# Mutating a nanobody against a CheW-like domain

The target was a CheW-like domain-containing protein from Imhoffiella purpurea.

Target sequence: MRAVIGQGNLIQLMHAPDMHEVPFCPDYCRHILAWEHGLLPLFDLSVWLRGQPRQRPLSCVGVVAFRGEDPAPRFGALALAAPPKRIDVDDAWACDLPESEMRWQPVCCSCFETGGEPFPILDLRRFFDLRPEPVGP

Starting nanobody, numbered sequentially along its chain: QVQLQESGGGLVQAGGSLRLSCAASGSISSNYLMTWYRQAPGKQREWVATMLSEGSLFYASSVEGRFTLSRDNAKNTVYLQMNSLKPEDTAVYYCNLVNLDGNYWGQGTQVTVSS

The two are predicted to dock like this:
């Protein structure tokens, strides 16, 4: 199942970012990357959901901006298996998370269904809050 | 490629107002983040305000309520309306654009607020 984020939250795509491993971090957030405006935590939703390391290389990284606790925008990086695709959704298609997909509940703000497939909407703040902020600067 | 040009800086008395403009030339994607920074002599660059392309606005606590972001999409221009200016607002103001393809900076515009 694929997740959806707000189109305005994606601000940049990076295909070969300079990444660094962070010791003792869970597999889904084991890297940070250097970005023009600072260090970004790299989070992998597929790894978090499966509890297993990714077997395939990343296609690219999506830099996202969202509202956190601070006045400044909060930034993060999402591991992407493929370039993101645009999708239009209708509020009338709202649905509950299927029982088989309840693992999404901690990081999902809502869900909708189209074509018989559920699309959880990822809550970026909740997702990036799954791990304490990386050390530094 | 995007080129940014700031304008609207100058000398103003405390309590006065200025409107800065950041005009973008070239192809801007539908997804971007536009940020104003400022830097006073001998100090680190300070974040001032940010606009996301979908319209979300963010302000540093030091300027909230005094500074207002707006934009004119037909002109690819973002504005920073600065009211109730204080001497501590004196700095070179820079605009920055991040879009899907890159990260771009203007050359800056000087704002000087006299007491």
């Amino acid at each position: 199942m694929r997740a959806v984020i707000g189109q305005g939250n994606l601000i940049q795509l990076m295909h070969a970012p300079d990444m660094h491993e962070v010791p003792f971090c869970p597999d889904y957030c084991r890297h940070i990357l250097a970005w023009e405006h600072g260090l970004l935590p790299l989070f992998d939703l597929s790894v978090w959901l499966r509890g297993q390391p990714r077997q395939r290389p990343l296609s690219c990284v999506g830099v996202v901006a969202f509202r956190g606790e601070d006045p400044a925008p909060r930034f993060g990086a999402l591991a992407l298996a493929a370039p993101p695709k645009r999708i239009d959704v209708d509020d009338a298609w709202a649905c509950d998370l299927p029982e088989s997909e309840m693992r999404w509940q901690p990081v999902c703000c809502s869900c909708f269904e189209t074509g018989g497939e559920p699309f959880p909407i990822l809550d970026l703040r909740r997702f990036f809050d799954l791990r304490p902020e990386p050390v530094g600067p | 490629q995007v080129q940014l040009q700031e304008s609207g800086g100058g000398l103003v008395q405390a309590g006065g107002s200025l409107r800065l403009s950041c005009a973008a030339s070239g192809s801007i994607s539908s997804n971007y983040l536009m940020t104003w920074y400022r830097q006073a002599p001998g100090k680190q660059r300070e974040w001032v305000a940010t606009m996301l392309s979908e319209g979300s606005l963010f302000y540093a606590s030091s300027v909230e309520g005094r500074f207002t972001l707006s934009r004119d999409n037909a002109k690819n221009t973002v504005y920073l309306q600065m009211n109730s200016l204080k001497p501590e607002d004196t700095a070179v103001y820079y605009c920055n654009l991040v879009n899907l393809d890159g990260n771009y900076w203007g050359q800056g515009t000087q704002v000087t607020v006299s007491s």

All structures and effects were computed, by comparing predicted complexes, and none was measured.

## L52F

The L52F mutation in CDR2 was predicted to destabilize the complex severely. Leu52 had only grazed the target's Gly8 and Ala65, yet the phenylalanine mutant could not be placed reliably. Light contact need not mean spare room, and the rigid ring may have been too large.

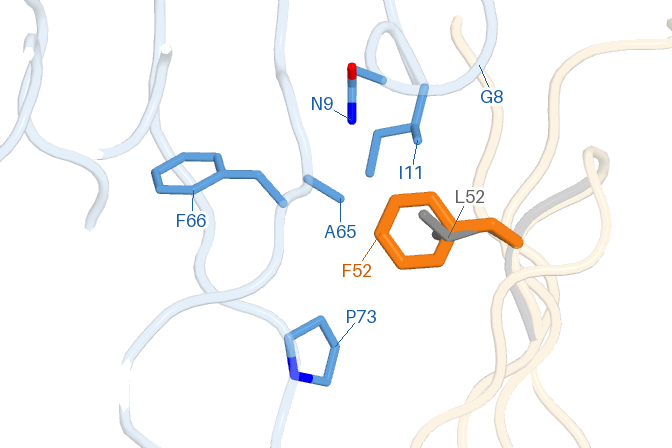
L52F laid onto the parent's pose, with the old side chain gray, the new one orange and target Gly8, Asn9, Ile11, Ala65, Phe66 and Pro73 blue. Here and below, any dashes link polar atoms that lie close in one sampled model; the discussion ignores those that don't recur across predictions.

## N31G

With N31G in CDR1, predicted binding was greatly reduced. Asn31 had hydrogen-bonded to the target backbone at Gln7 and Leu10, and the mutant had no dependable binding mode. Glycine has no side chain to supply such bonds and may also have loosened the loop.

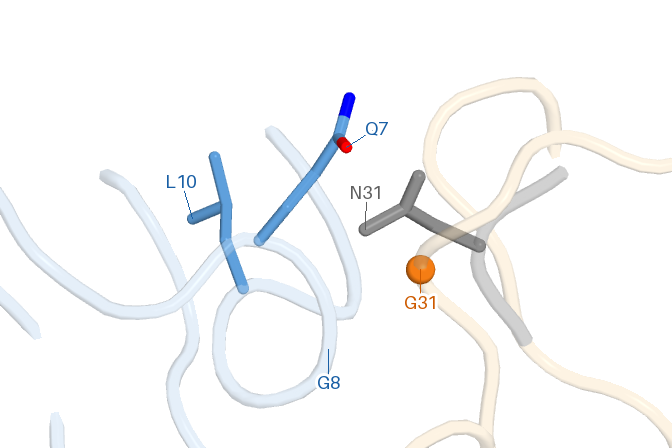
N31G beside target Gln7, Gly8 and Leu10.

## N31E

The N31E mutant was predicted to bind far more weakly than the parent. Its placement was uncertain, so no substitute for the bonds to target Gln7 and Leu10 could be identified. An asparagine amide can donate hydrogen bonds, whereas a glutamate carboxylate only accepts them. Loss of the donor would explain both mutants at this position.

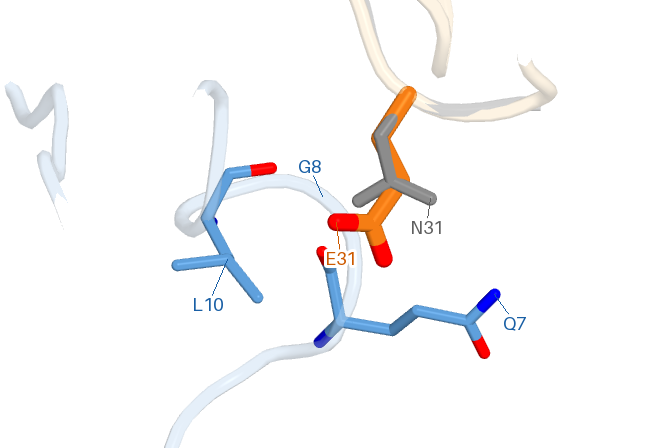
N31E laid onto the parent's pose, with target Gln7, Gly8 and Leu10.

## V98Q

The modelled interface deteriorated sharply with V98Q in CDR3. Val98 had rested against the target's Ile11, Gln12 and Trp35, while glutamine yielded no convincing complex. A longer, polar side chain was probably ill suited to this largely nonpolar patch.

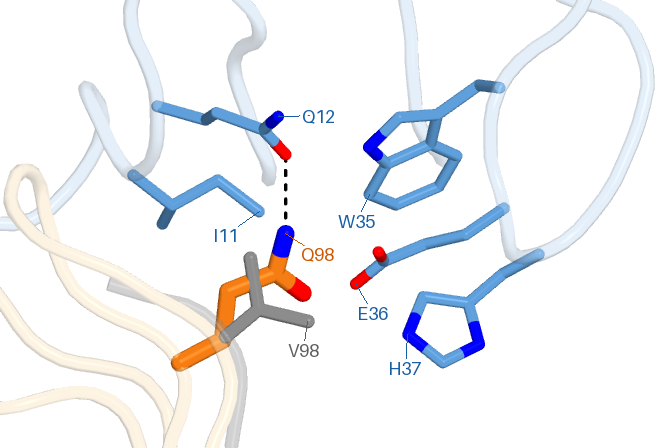
V98Q with target Ile11, Gln12, Trp35, Glu36 and His37.

## V98I

V98I left predicted binding essentially unchanged, and valine was retained. Ile98 still met the target's Gln12 and Trp35 but exchanged Ile11 for His37. Backbone hydrogen bonds from binder Leu100 to target Leu13 and from binder Gly102 to target Gln12 disappeared. The site apparently tolerated a slightly larger branched hydrocarbon, with the new packing perhaps offsetting the losses.

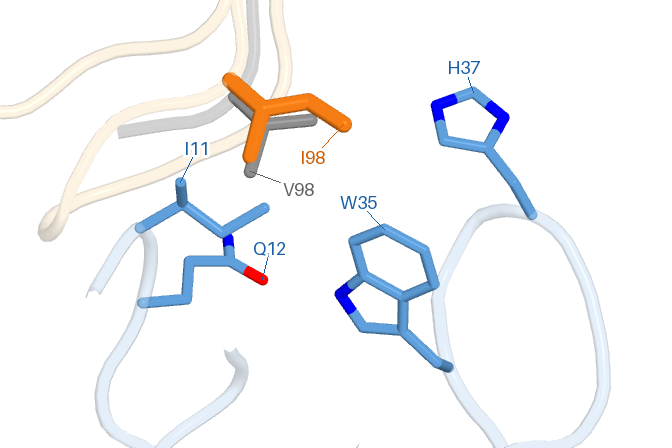
V98I with target Ile11, Gln12, Trp35 and His37.

## S56E

The S56E mutant, altered in CDR2, was predicted to bind more tightly and became the parent. Ser56 had made no consistent contact with the target, whereas Glu56 formed a salt bridge with its Arg67. Glutamate probably supplied both the reach and the negative charge needed to engage an arginine already held by the binder's Leu57 and Phe58.

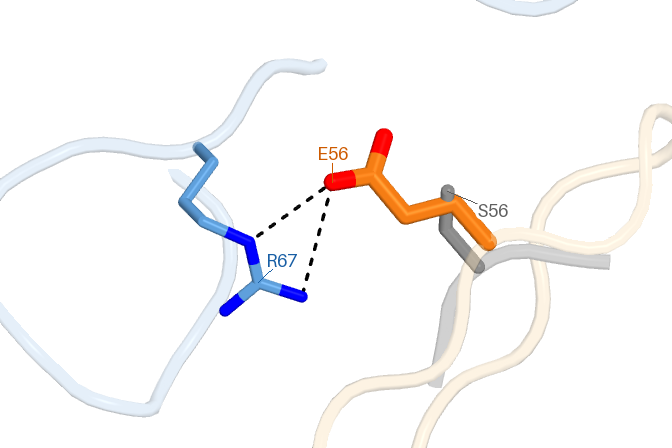
S56E beside target Arg67.

## F58W

Predicted binding fell steeply with F58W in CDR2. In the parent, Phe58 lay against the target's Phe66, Arg67 and Pro73, but the mutant found no well-defined position. Tryptophan preserved aromatic character, so its larger size or different shape was the likely difficulty.

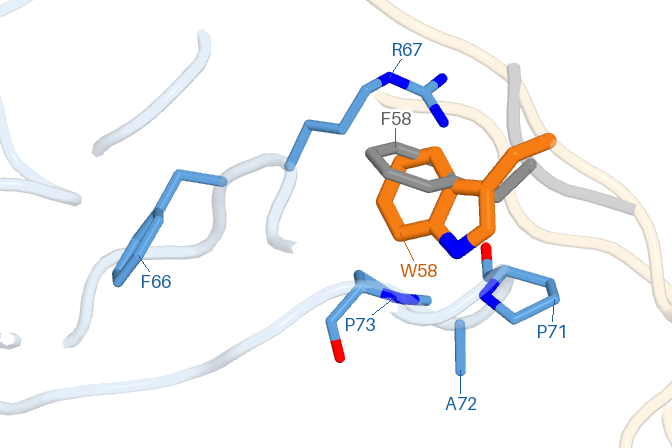
F58W laid onto the parent's pose, with target Phe66, Arg67, Pro71, Ala72 and Pro73.

## V98P

V98P was predicted to destabilize the complex greatly. Val98 contacted target Ile11 and Gln12 in this parent, and no trustworthy arrangement emerged with proline. Although nonpolar, proline restricts the backbone and lacks an amide hydrogen, so it may have distorted CDR3. Of the replacements tried here, only isoleucine, the most like valine, was tolerated.

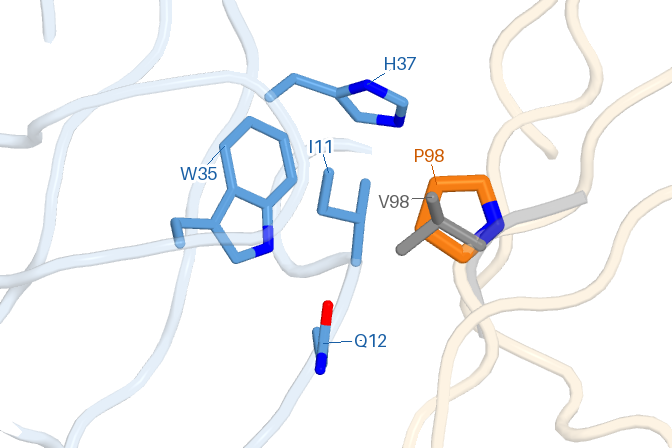
V98P with target Ile11, Gln12, Trp35 and His37.

## Y59W

The modelled interface was about as good with Y59W in CDR2, and the mutation was not kept. Tyrosine and tryptophan each merely brushed the target's Pro71. Unlike its neighbour Phe58, this residue seemed peripheral enough to accept a larger ring.

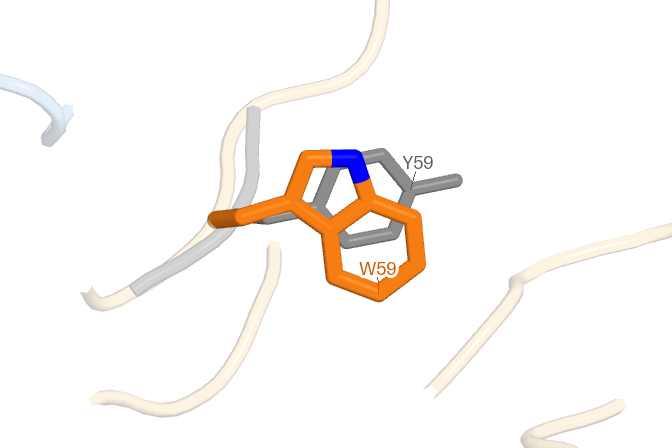
Y59W, with no target residue close enough to be drawn.

## L57V

With L57V in CDR2, the nanobody was predicted to bind more weakly. Leucine and valine both made a backbone hydrogen bond to target Arg67, so the contacts did not explain the decline. Valine branches closer to the main chain and might have altered the local conformation.

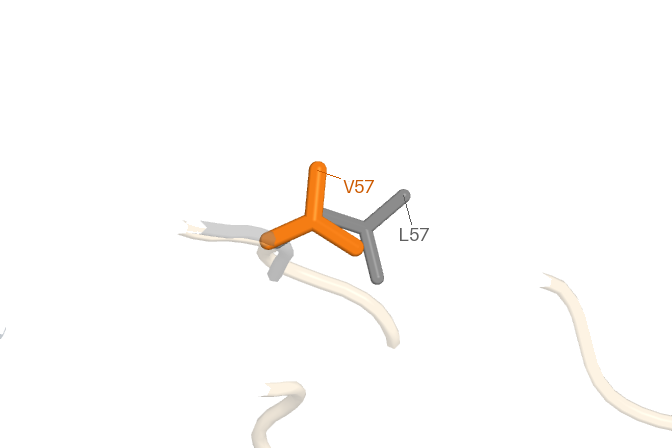
L57V, with no target residue near enough to show.

## F58P

F58P made the modelled interface deteriorate drastically. The ring that had lain against target Phe66, Arg67 and Pro73 was gone, and the mutant's orientation was unresolved. Proline may also have disturbed the adjacent backbone bond from binder Leu57. Together with F58W, this suggested a site closely matched to phenylalanine.

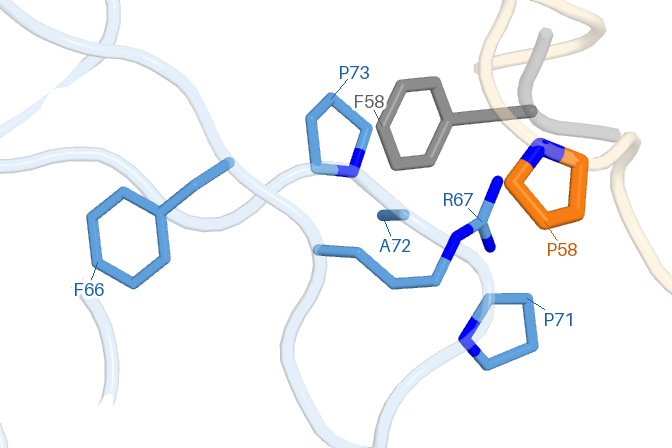
F58P laid onto the parent's pose, with target Phe66, Arg67, Pro71, Ala72 and Pro73.

## L33M

L33M in CDR1 was predicted to stabilize the complex and was carried forward with S56E. Met33 packed against the same target residues as leucine, Ile11 and Phe75, while the backbone hydrogen bond from binder Gly102 to target Gln12 was lost. These contacts alone did not account for the gain. The flexible, unbranched methionine may have fitted the hydrophobic surface more closely.

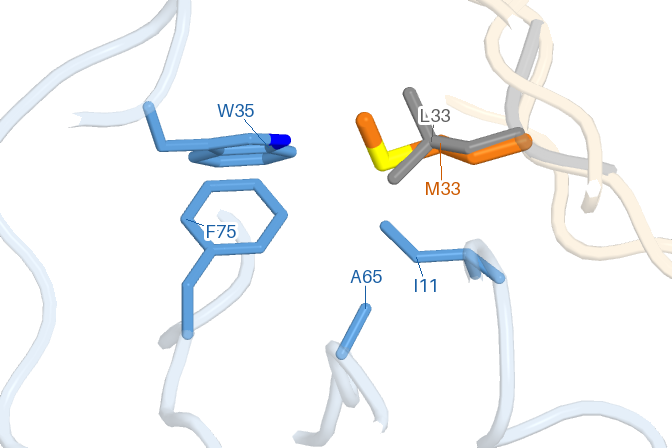
L33M with target Ile11, Trp35, Ala65 and Phe75.

## N99D

Predicted binding was little changed by N99D in CDR3, so the parent stood. Aspartate, like asparagine, only skimmed the target's Ile11 and Gln12. The bond from binder Gly102 to target Gln12 returned without evident benefit, suggesting that it contributed little.

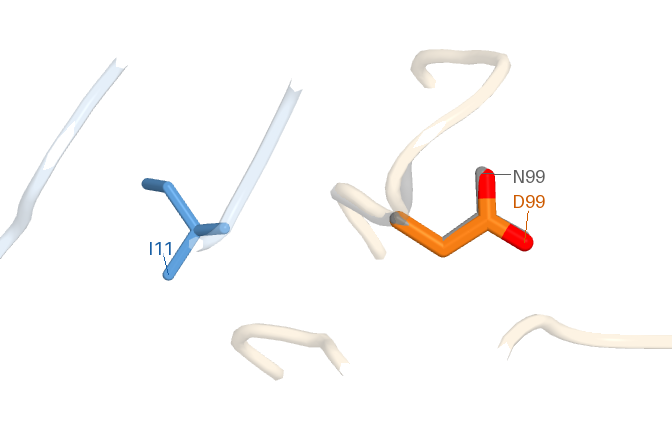
N99D beside target Ile11.

## S29T

The S29T mutant, altered in CDR1, was predicted to bind much like the parent and was not adopted. Neither serine nor threonine made lasting contact with the target, so the added methyl group presumably had nothing there to act on.

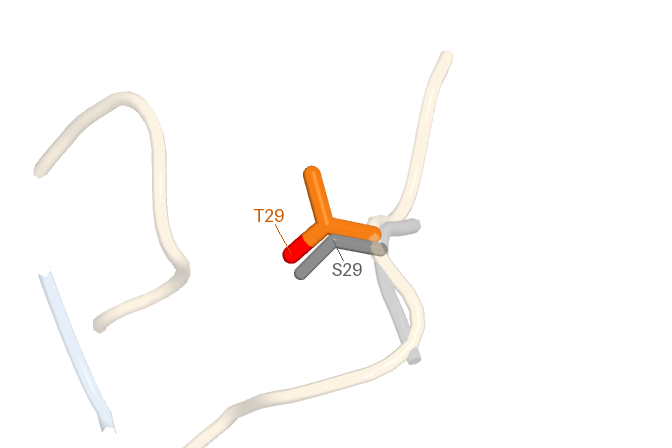
S29T, with no target residue within drawing distance.

## N99Q

The modelled interface neither improved nor deteriorated appreciably with N99Q, and asparagine stayed. Gln99 remained in marginal contact with target Ile11 and Gln12. Neither added charge nor added length had mattered here, although the residue lay between the binder's closely packed Val98 and Leu100.

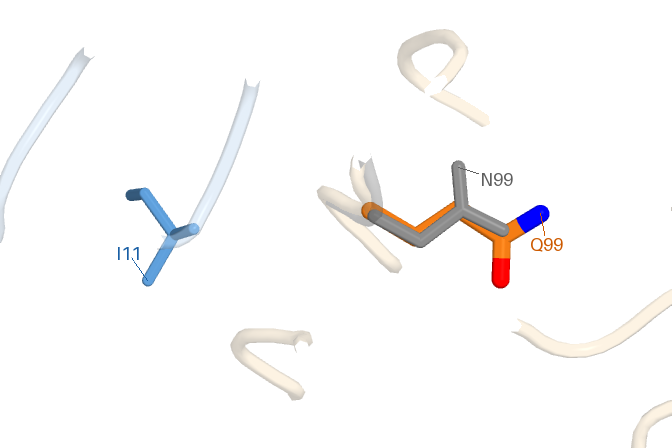
N99Q beside target Ile11.

## G102T

G102T in CDR3 had little effect on predicted binding and was not carried forward. Both residues made only slight contact with target Gln12. The backbone hydrogen bond between binder Leu100 and target Ile11 was lost, but the loop appeared able to absorb this adjustment.

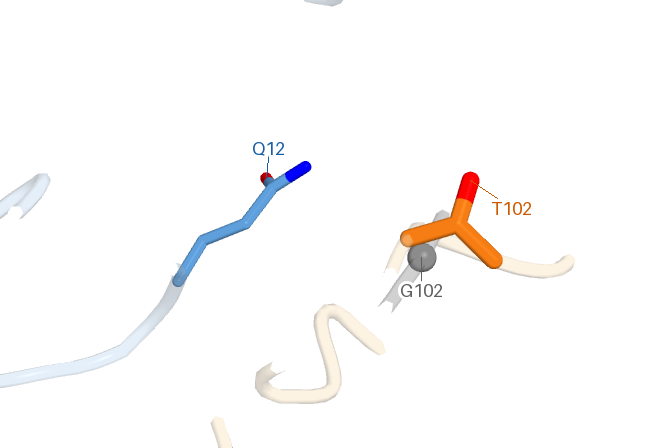
G102T beside target Gln12.

## Y32Q

With Y32Q in CDR1, the predicted stability of the complex stayed about the same, and the parent was retained. Tyr32 had lightly touched target Ile11, while Gln32 made no persistent contact. The aromatic ring therefore seemed to add little to the interface.

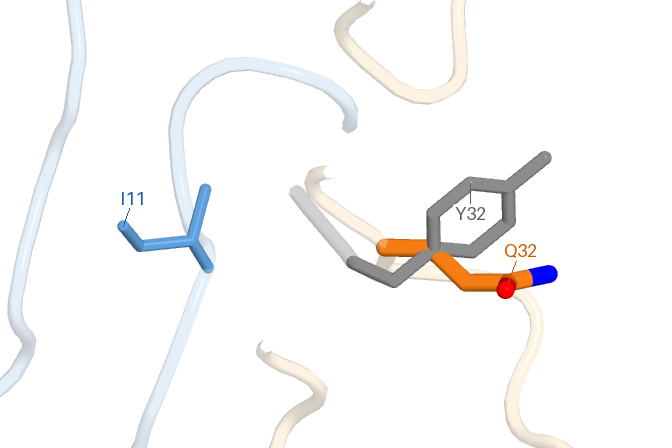
Y32Q beside target Ile11.

## The final design

The best design carried S56E and L33M. Its interface was modelled with confidence, and its predicted binding was greatly improved over that of the starting nanobody.

Final sequence: QVQLQESGGGLVQAGGSLRLSCAASGSISSNYMMTWYRQAPGKQREWVATMLSEGELFYASSVEGRFTLSRDNAKNTVYLQMNSLKPEDTAVYYCNLVNLDGNYWGQGTQVTVSS

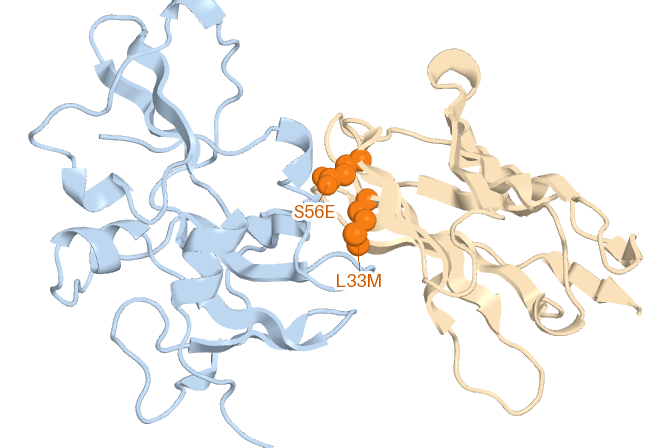
The final complex, with the target pale blue, the binder pale orange and the S56E and L33M side chains as orange spheres.

## What this target wants from a binder

The predictions favored well-fitted nonpolar side chains on two target surfaces. Around the target's Ile11, Trp35 and Phe75, they preferred methionine to leucine at binder position 33 and accepted valine or isoleucine at 98. Against the target's Phe66, Arg67 and Pro73, they favored phenylalanine at 58. Nearby, leucine was the better residue tried at both 52 and 57.

Among polar contacts, the models favored asparagine at 31 for the target backbone at Gln7 and Leu10, and glutamate at 56 for target Arg67. Other contacts came from residues that were never mutated, so their preferences remained untested. Binder Leu100 packed and paired its backbone along target Leu10 to Leu13, binder Trp47 covered target Pro71 to Pro73, and binder Tyr37, Asn96, Asn103 and Trp105 engaged the target loop bearing Glu36 and His37.

The predictions argued against bulkier aromatic side chains at 52 and 58, proline at 58 and 98, glutamine at 98, valine at 57 and loss of the amide at 31. The mutations tried at the peripheral positions 29, 32, 59, 99 and 102 were tolerated but offered no clear predicted gain.